Design review of a nanobody against a Dabb family protein

The target was a Dabb family protein from Chitinophagaceae.

Target sequence: MKKTAYIFSLFASIVFANNLSAQTGSPLHLLRHIVIITFKTDSSGDSIKALDDTYTALSKSSLVKDFELGVNVSARDTALVKHVYVTTFASKDDMKGYSKNPEYARLFKLSLPIADDVTVVDYWVNK

Starting nanobody sequence: QVQLVESGGGLVQAGGSLKVSCAASGRNPKLIFMAWFRQAPGKEREFVSGILIDGYAEYADSVKGRFTISRDNTKNTVSLQMDSLKPEDTAVYYCAALPKLPDDVYSAKEYPYWGQGTQVTVSS

Folding the sequences together gives this model.
Amino acid sequence: MKKTAYIFSLFASIVFANNLSAQTGSPLHLLRHIVIITFKTDSSGDSIKALDDTYTALSKSSLVKDFELGVNVSARDTALVKHVYVTTFASKDDMKGYSKNPEYARLFKLSLPIADDVTVVDYWVNK
Amino acid sequence: QVQLVESGGGLVQAGGSLKVSCAASGRNPKLIFMAWFRQAPGKEREFVSGILIDGYAEYADSVKGRFTISRDNTKNTVSLQMDSLKPEDTAVYYCAALPKLPDDVYSAKEYPYWGQGTQVTVSS
Repeated sequence: MKKTAYIFSLFASIVFANNLSAQTGSPLHLLRHIVIITFKTDSSGDSIKALDDTYTALSKSSLVKDFELGVNVSARDTALVKHVYVTTFASKDDMKGYSKNPEYARLFKLSLPIADDVTVVDYWVNK
Repeated sequence: QVQLVESGGGLVQAGGSLKVSCAASGRNPKLIFMAWFRQAPGKEREFVSGILIDGYAEYADSVKGRFTISRDNTKNTVSLQMDSLKPEDTAVYYCAALPKLPDDVYSAKEYPYWGQGTQVTVSS
């Protein structure tokens, strides 16, 4: 009884059902939002830096719990310029509020001429 | 090959609400930007709203504050919640999608993937 109920409670929290046991008695759940941008091969360093600086400025939002910017160093991908932006939120509502920041429109406009590919991964983190 | 299928259109009185949805299917469609366009009789197809794969949303000025776009990347669906509807919103609403970003996301000609459209009619 106890293990089966626990397993169902964990699965329900993934669906965002109102599963109080997963939120009340569980470790802090943070939402990790990962954006991976592969830049066009002819993108200028200045344009990529402007995008990175805009992400860094957005990370100062009170809705952001943590931010990390990474530059890909994988040997398989070193011919491609690829940046990783990891932003951590307390909830999906906070992530939604973050994307409504007027400075986010600048991110979008800066990305249009230089982004070749965009990948997004979202997941919940237990502490 | 990506296939887009709209649903949720219909008839509603002015001031009312409707939600239209679009589901993408096909071989692993990565759709970096998904958008709604609309076309009223005798008019050109116009951009309504679009949403980037990271959740950032754009809106035409005429619908800002009344319409809300959302997407579910696990299901490859996009939805448009339309509130405070006006007779001027009457149109066929088309789902469109981009696998790569062009310089201009507001122009219909940039979109390789289209749905068949769903009629939204707002009576006065």

All structures and outcomes here were computed predictions, and none was tested by experiment.

Round 1. The nanobody, numbered sequentially like the target, received K30R in CDR1 with D103S and A108V in CDR3, a combination expected to hurt binding severely. K30 had formed a salt bridge with target D117 and hydrogen bonds to target T119 and the V118 backbone. Binder D103 had only grazed the target, and A108 had made no consistent contact. The variant could not be docked with confidence. Disruption of the lysine's polar network seemed the likeliest cause, although the three substitutions were not separated.

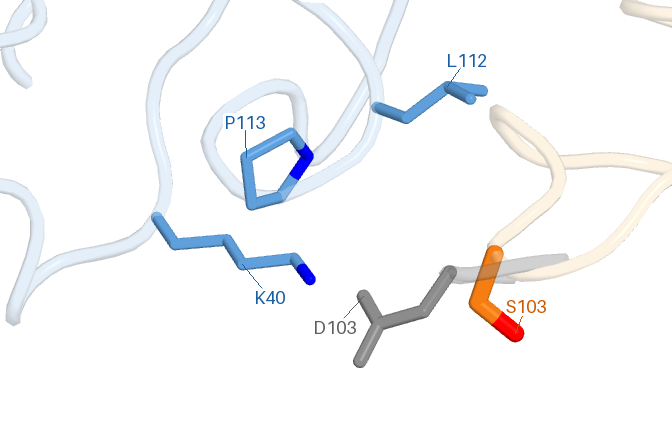
D103S laid onto the earlier pose near target K40, L112 and P113, with the old side chain gray, the new one orange and target residues blue. The close-ups each come from a single predicted structure, whose polar contacts are dashed; the text follows the consensus of the predictions, so the two can differ.

Round 2. On its own, Y56F in CDR2 was expected to hurt badly relative to the starting design. The tyrosine had rested against Y104, A105 and F108 on a target helix, and no reliable pose emerged with phenylalanine. Because the ring was retained, the result pointed to the hydroxyl group. No hydrogen bond had been identified for that group, however, so the contacts left the loss unexplained.

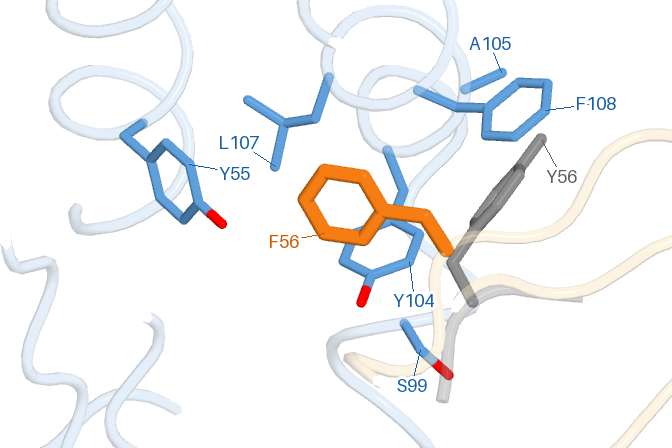
Y56F among target Y55, S99, Y104, A105, L107 and F108.

Round 3. The CDR3 substitution Y106S was expected to hurt. The tyrosine had brushed target F108, whereas serine made no lasting contact, and new packing of binder L101 against target A115 and V118 did not compensate. Since the ring had touched the target so lightly, its main role may have been to support the shape of CDR3.

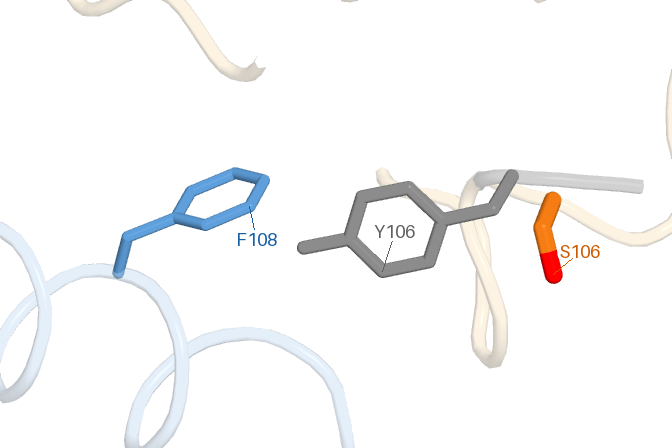
Y106S beside target F108.

Round 4. L52E, D54Y and G55R changed CDR2 together, and the prediction was that they would hurt greatly. Beforehand, L52 had packed against target F108, D54 had contacted and hydrogen-bonded to target Y104, and G55 had just reached target S99. No dependable complex was obtained afterward. Placing a charged glutamate against a phenyl ring was a plausible penalty, but the blame could not be assigned to one substitution.

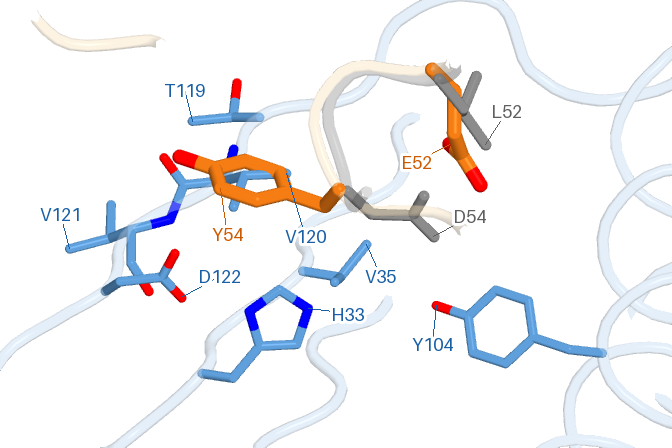
D54Y and L52E laid onto the earlier pose, with target residues including H33, V35, Y104 and V120.

Round 5. Pairing K30H in CDR1 with L101Y in CDR3 was expected to hurt. Histidine hydrogen-bonded to target D117 and the V118 backbone but, being shorter and mostly neutral, lacked the lysine's salt bridge and its bond to target T119. Tyrosine kept the leucine's contact with target L112 and added S111, A115 and V118. The nanobody also shifted, and its V105 lost contact with target F108. The broader packing apparently did not make up for these losses.

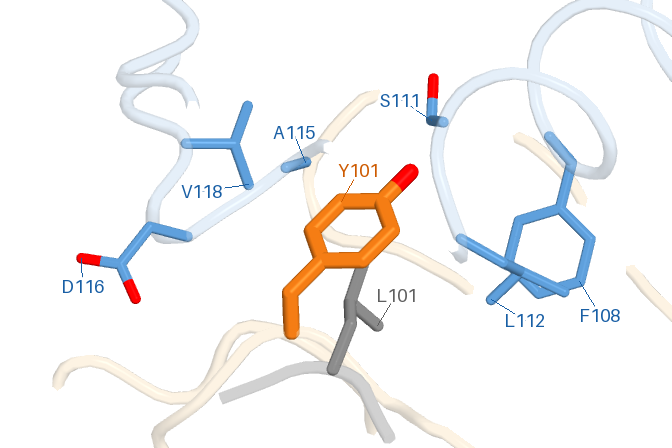
L101Y with target F108, S111, L112, A115, D116 and V118.

Round 6. V105T, in CDR3, was also expected to hurt. Threonine lay against target F108 just as valine had, and binder L101 picked up a contact with target A115. Valine and threonine are nearly the same shape, so the likely cost was replacing a methyl group with a hydroxyl next to a nonpolar ring.

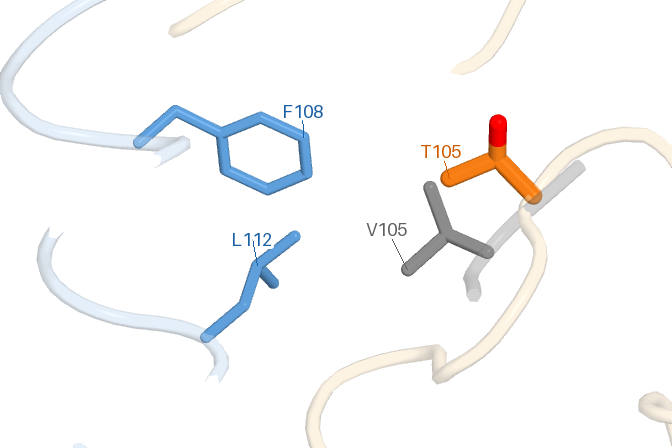
V105T next to target F108 and L112.

Round 7. I53F and G55D in CDR2, together with L101A in CDR3, were expected to hurt by a wide margin. I53 had covered V118 and V120 on a target strand, G55 had skimmed target S99, and L101 had leaned on target L112. The variant had no convincing placement. Crowding by phenylalanine, the added charge and the loss of leucine packing could each have contributed.

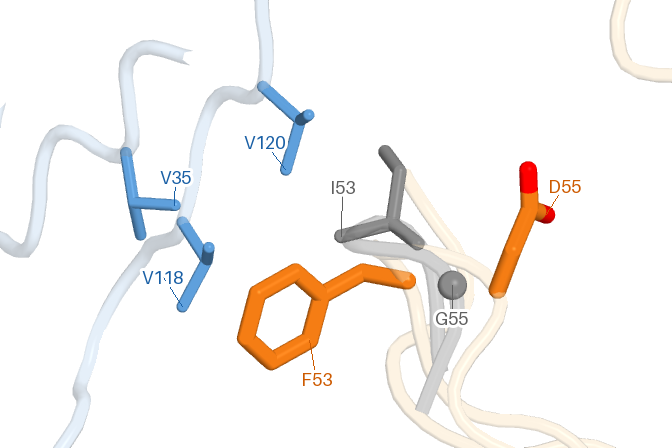
I53F and G55D near target V35, V118 and V120.

Round 8. I32R in CDR1 came with L52V and Y56M in CDR2, and the set was expected to hurt severely. I32 had sat against target D117 and V118, while L52 and Y56 had both met target F108. Arginine might in principle have paired with the aspartate, but no trustworthy pose supported that. Losing the tyrosine was a reasonable suspect given round 2, though it was not isolated here.

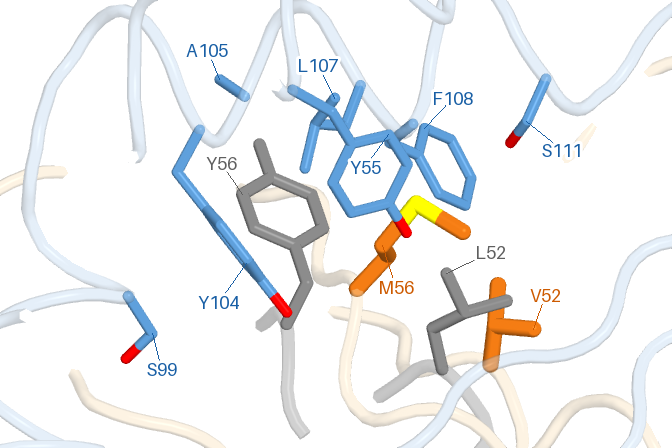
Y56M and L52V with target residues including Y104, A105, L107 and F108.

Round 9. With I53L and Y56R in CDR2 and K100R in CDR3, binding was expected to be badly hurt. The original residues had supplied, respectively, packing against target V118 and V120, cover for the target helix, and a salt bridge to target D116. The new complex was too uncertain to interpret. Two substitutions were conservative, which made the exchange of an aromatic ring for a charged chain the most obvious candidate, without clearing the others.

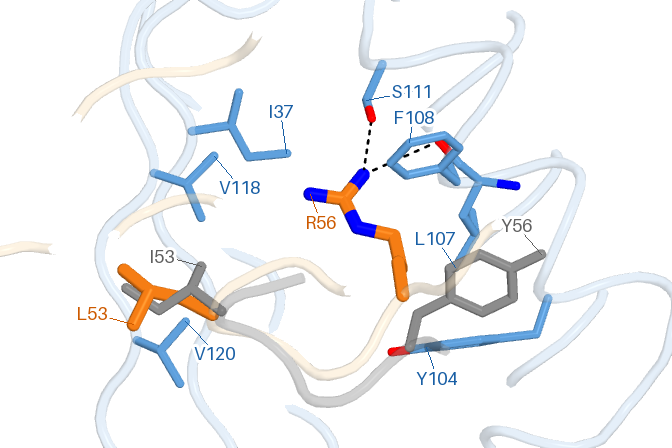
Y56R and I53L with target residues including Y104, F108, V118 and V120.

Round 10. I32T in CDR1 and Y106F in CDR3 were together expected to hurt greatly. I32 had contacted target D117 and V118, Y106 had lain at the edge of target F108, and the variant found no well-defined pose. Threonine may have been too small and polar for the target valine, or the tyrosine hydroxyl may have mattered within the nanobody. The starting design remained the running best.

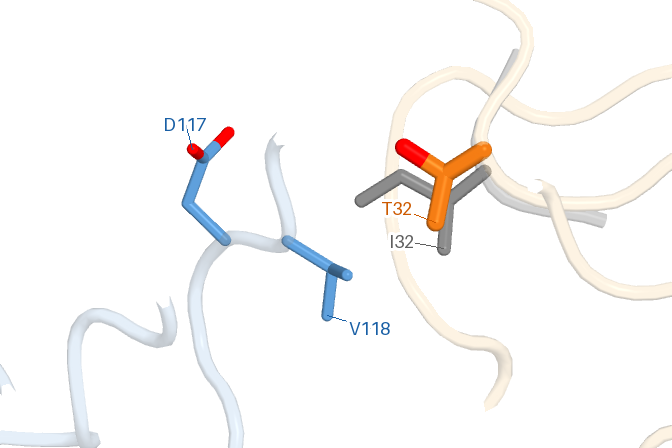
I32T beside target D117 and V118.

Round 11. The single CDR1 substitution I32L was expected to help, and it became the running best. Leucine kept the packing against target V118 and gave up the contact with D117, while binder K100 gained a hydrogen bond to the backbone of target D116. Size and hydrophobicity were unchanged, so moving the side chain's branch point probably let the neighboring loops settle better against the strand.

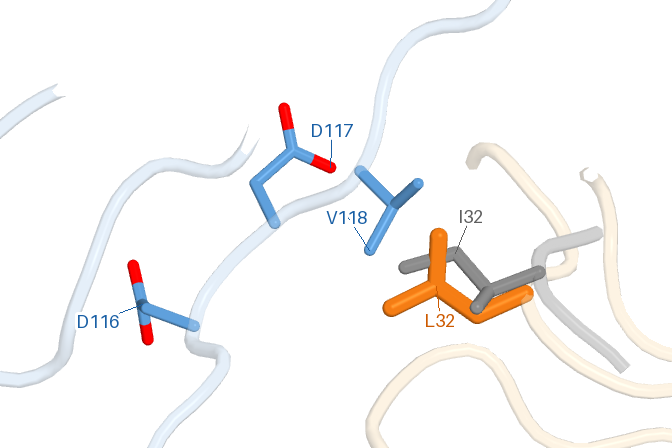
I32L with target D116, D117 and V118.

Round 12. Added to that design, L52I and D54Y in CDR2 were expected to help, and both were carried forward. Isoleucine preserved the contact with target F108. Where aspartate had offered a hydrogen bond to target Y104, tyrosine packed against target V35, Y104 and L107, made a backbone hydrogen bond with Y104 and hydrogen-bonded to target S111. A ring with a polar tip seemed well suited to this largely nonpolar patch between strand and helix, although neither substitution was tested alone. D54Y had also been present in round 4, which suggested that its companions or the earlier background had caused that loss.

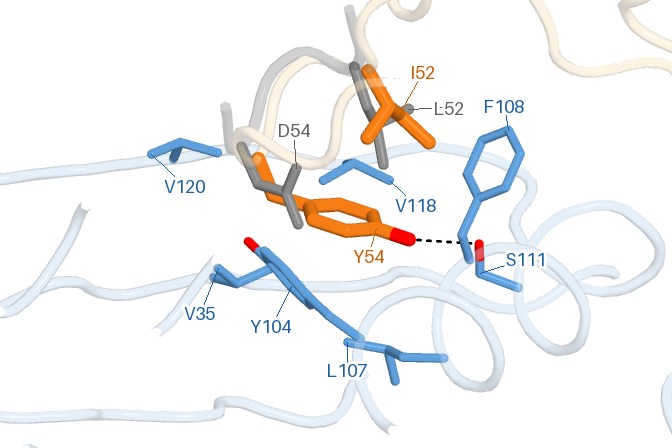
D54Y and L52I with target residues including V35, Y104, L107, F108 and S111.

Round 13. G55I, at the adjacent CDR2 position, was expected to hurt severely. Glycine had only brushed target S99 and Y104, whereas isoleucine packed against target V35 and V120 and made a backbone hydrogen bond with Y104. The nanobody moved, and its Y54 left target V35 and Y104 for V120. Binder I52 gained contact with target V118, and binder Y56 bonded to target Y55, but these additions did not compensate. The larger residue appeared to have displaced Y54 from a better site.

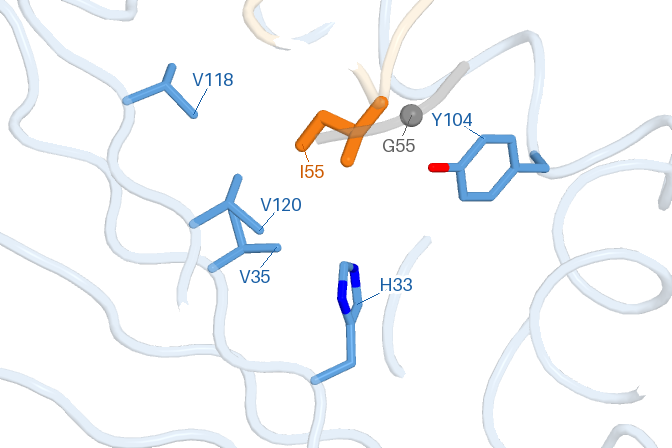
G55I among target H33, V35, Y104, V118 and V120.

Round 14. Combining Y54G in CDR2 with V105I in CDR3 was expected to hurt a great deal. Glycine removed the side chain that had engaged target V35, Y104, L107 and S111, and isoleucine enlarged a residue already touching target F108 and L112. No credible pose remained. Loss of the tyrosine was the simplest explanation, though crowding in CDR3 could not be excluded.

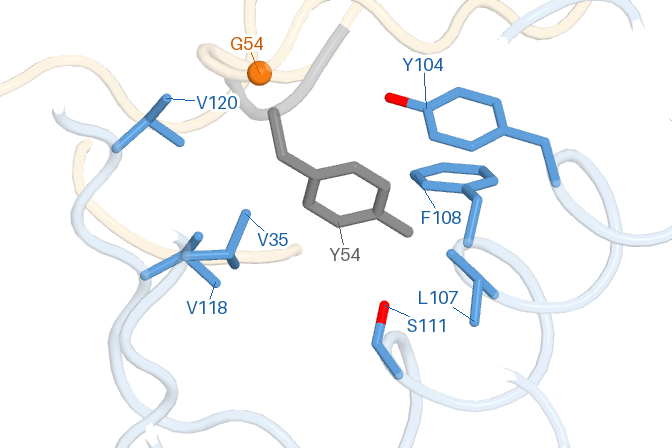
Y54G with target residues including V35, Y104, L107 and S111.

Round 15. For K30T in CDR1 with Y106I in CDR3, the expectation was that they would hurt badly. Threonine had neither the charge nor the reach that lysine had used at target D117, V118 and T119, and isoleucine replaced a ring lightly touching target F108. The variant could not be placed reliably. Both positions had featured in earlier losses, so either could have been responsible.

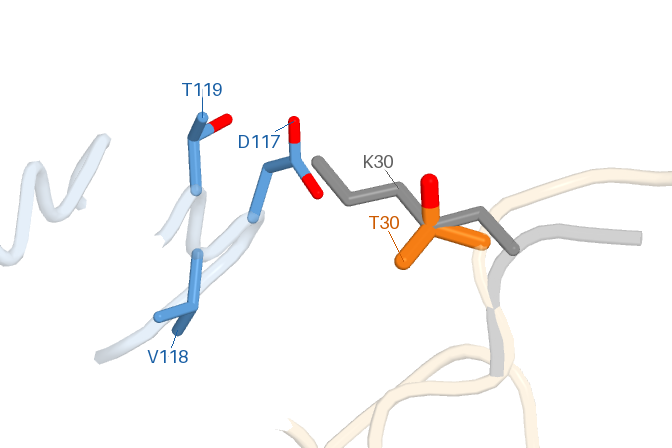
K30T laid onto the earlier pose beside target D117, V118 and T119.

Round 16. L32W in CDR1 and I53F in CDR2 introduced two aromatic rings and were expected to hurt greatly. Both aliphatic residues had pressed against target V118, with I53 also reaching V120, and the new binding geometry was unresolved. The strand probably lay too close to the nanobody to admit so much extra bulk.

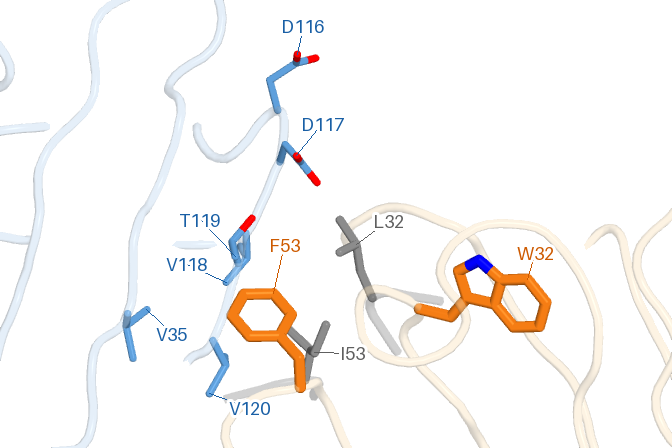
I53F and L32W laid onto the earlier pose, with target V35 and D116 through V120.

Round 17. P29F in CDR1, with P102T and D103K in CDR3, was expected to help, and all three entered the running best. Position 29 made no persistent target contact before or after, and position 102 still only grazed target L112. Lysine packed against target P113, which aspartate had merely skimmed, and binder Y54 gained a backbone hydrogen bond with target H33. Replacing two prolines may have let the loops adjust, but no single substitution could be credited.

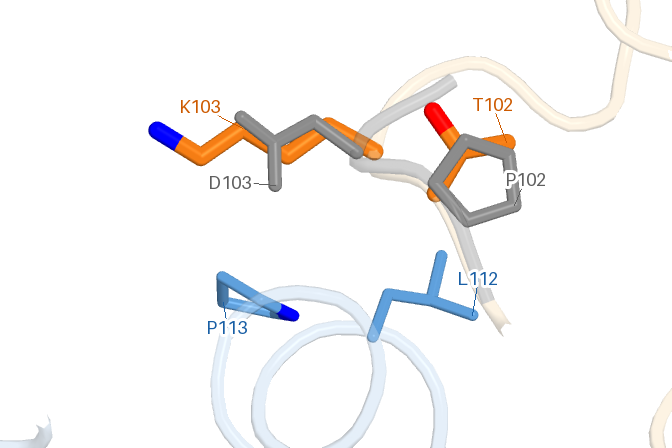
D103K and P102T next to target L112 and P113.

Round 18. Made alone, the CDR1 substitution L32F was expected to hurt severely, and it was not kept. Leucine had fitted against target V118, while phenylalanine yielded no reliable complex. Both are hydrophobic, so the size or rigidity of the ring was the probable obstacle, consistent with round 16.

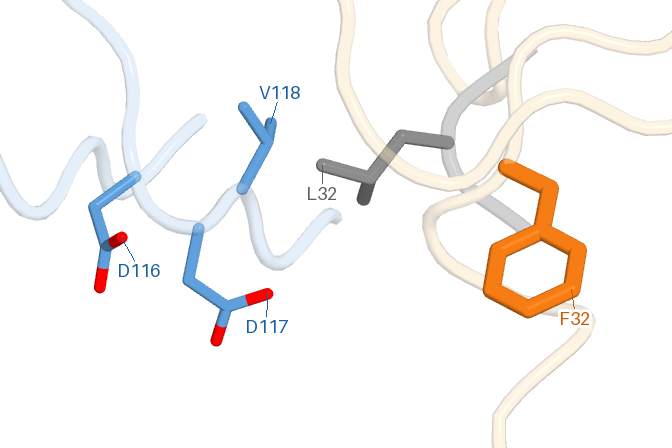
L32F laid onto the earlier pose near target D116, D117 and V118.

The best design overall came from round 17 and carried P29F, I32L, L52I, D54Y, P102T and D103K. Its interface was modelled with confidence, and its predicted binding was far better than that of the start.

Final nanobody sequence: QVQLVESGGGLVQAGGSLKVSCAASGRNFKLLFMAWFRQAPGKEREFVSGIIIYGYAEYADSVKGRFTISRDNTKNTVSLQMDSLKPEDTAVYYCAALPKLTKDVYSAKEYPYWGQGTQVTVSS

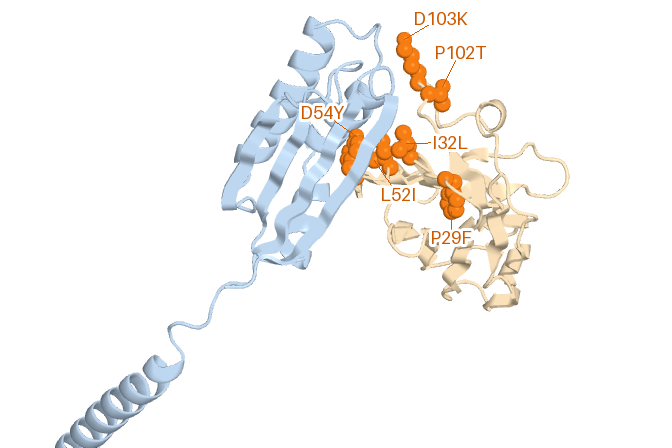
The whole final complex, with the target pale blue, the nanobody pale orange and side chains that differ from the start as orange spheres.

The predictions favored a binder that engaged both the target strand from D116 to V120 and the helix from Y104 to L112. Along the strand, they favored lysines at binder positions 30 and 100, paired with target D117 and D116, and medium aliphatic side chains, L32 and I53, over the target valines. On the helix, binder F33, I52 and Y56 surrounded target F108, binder L101 and V105 covered target L112, and binder K103 met target P113 just beyond. Binder Y54 linked the helix to target H33 and V35 through packing and hydrogen bonds.

The clearest things to avoid, each shown by a single substitution in the binder, were phenylalanine at 32 or 56, isoleucine in place of G55, a polar threonine at 105 and serine in place of Y106. Replacing K30 or I53 was also disfavored every time, though only in combinations. Overall, the predictions favored close-fitting side chains that preserved the pose over added contacts that moved it.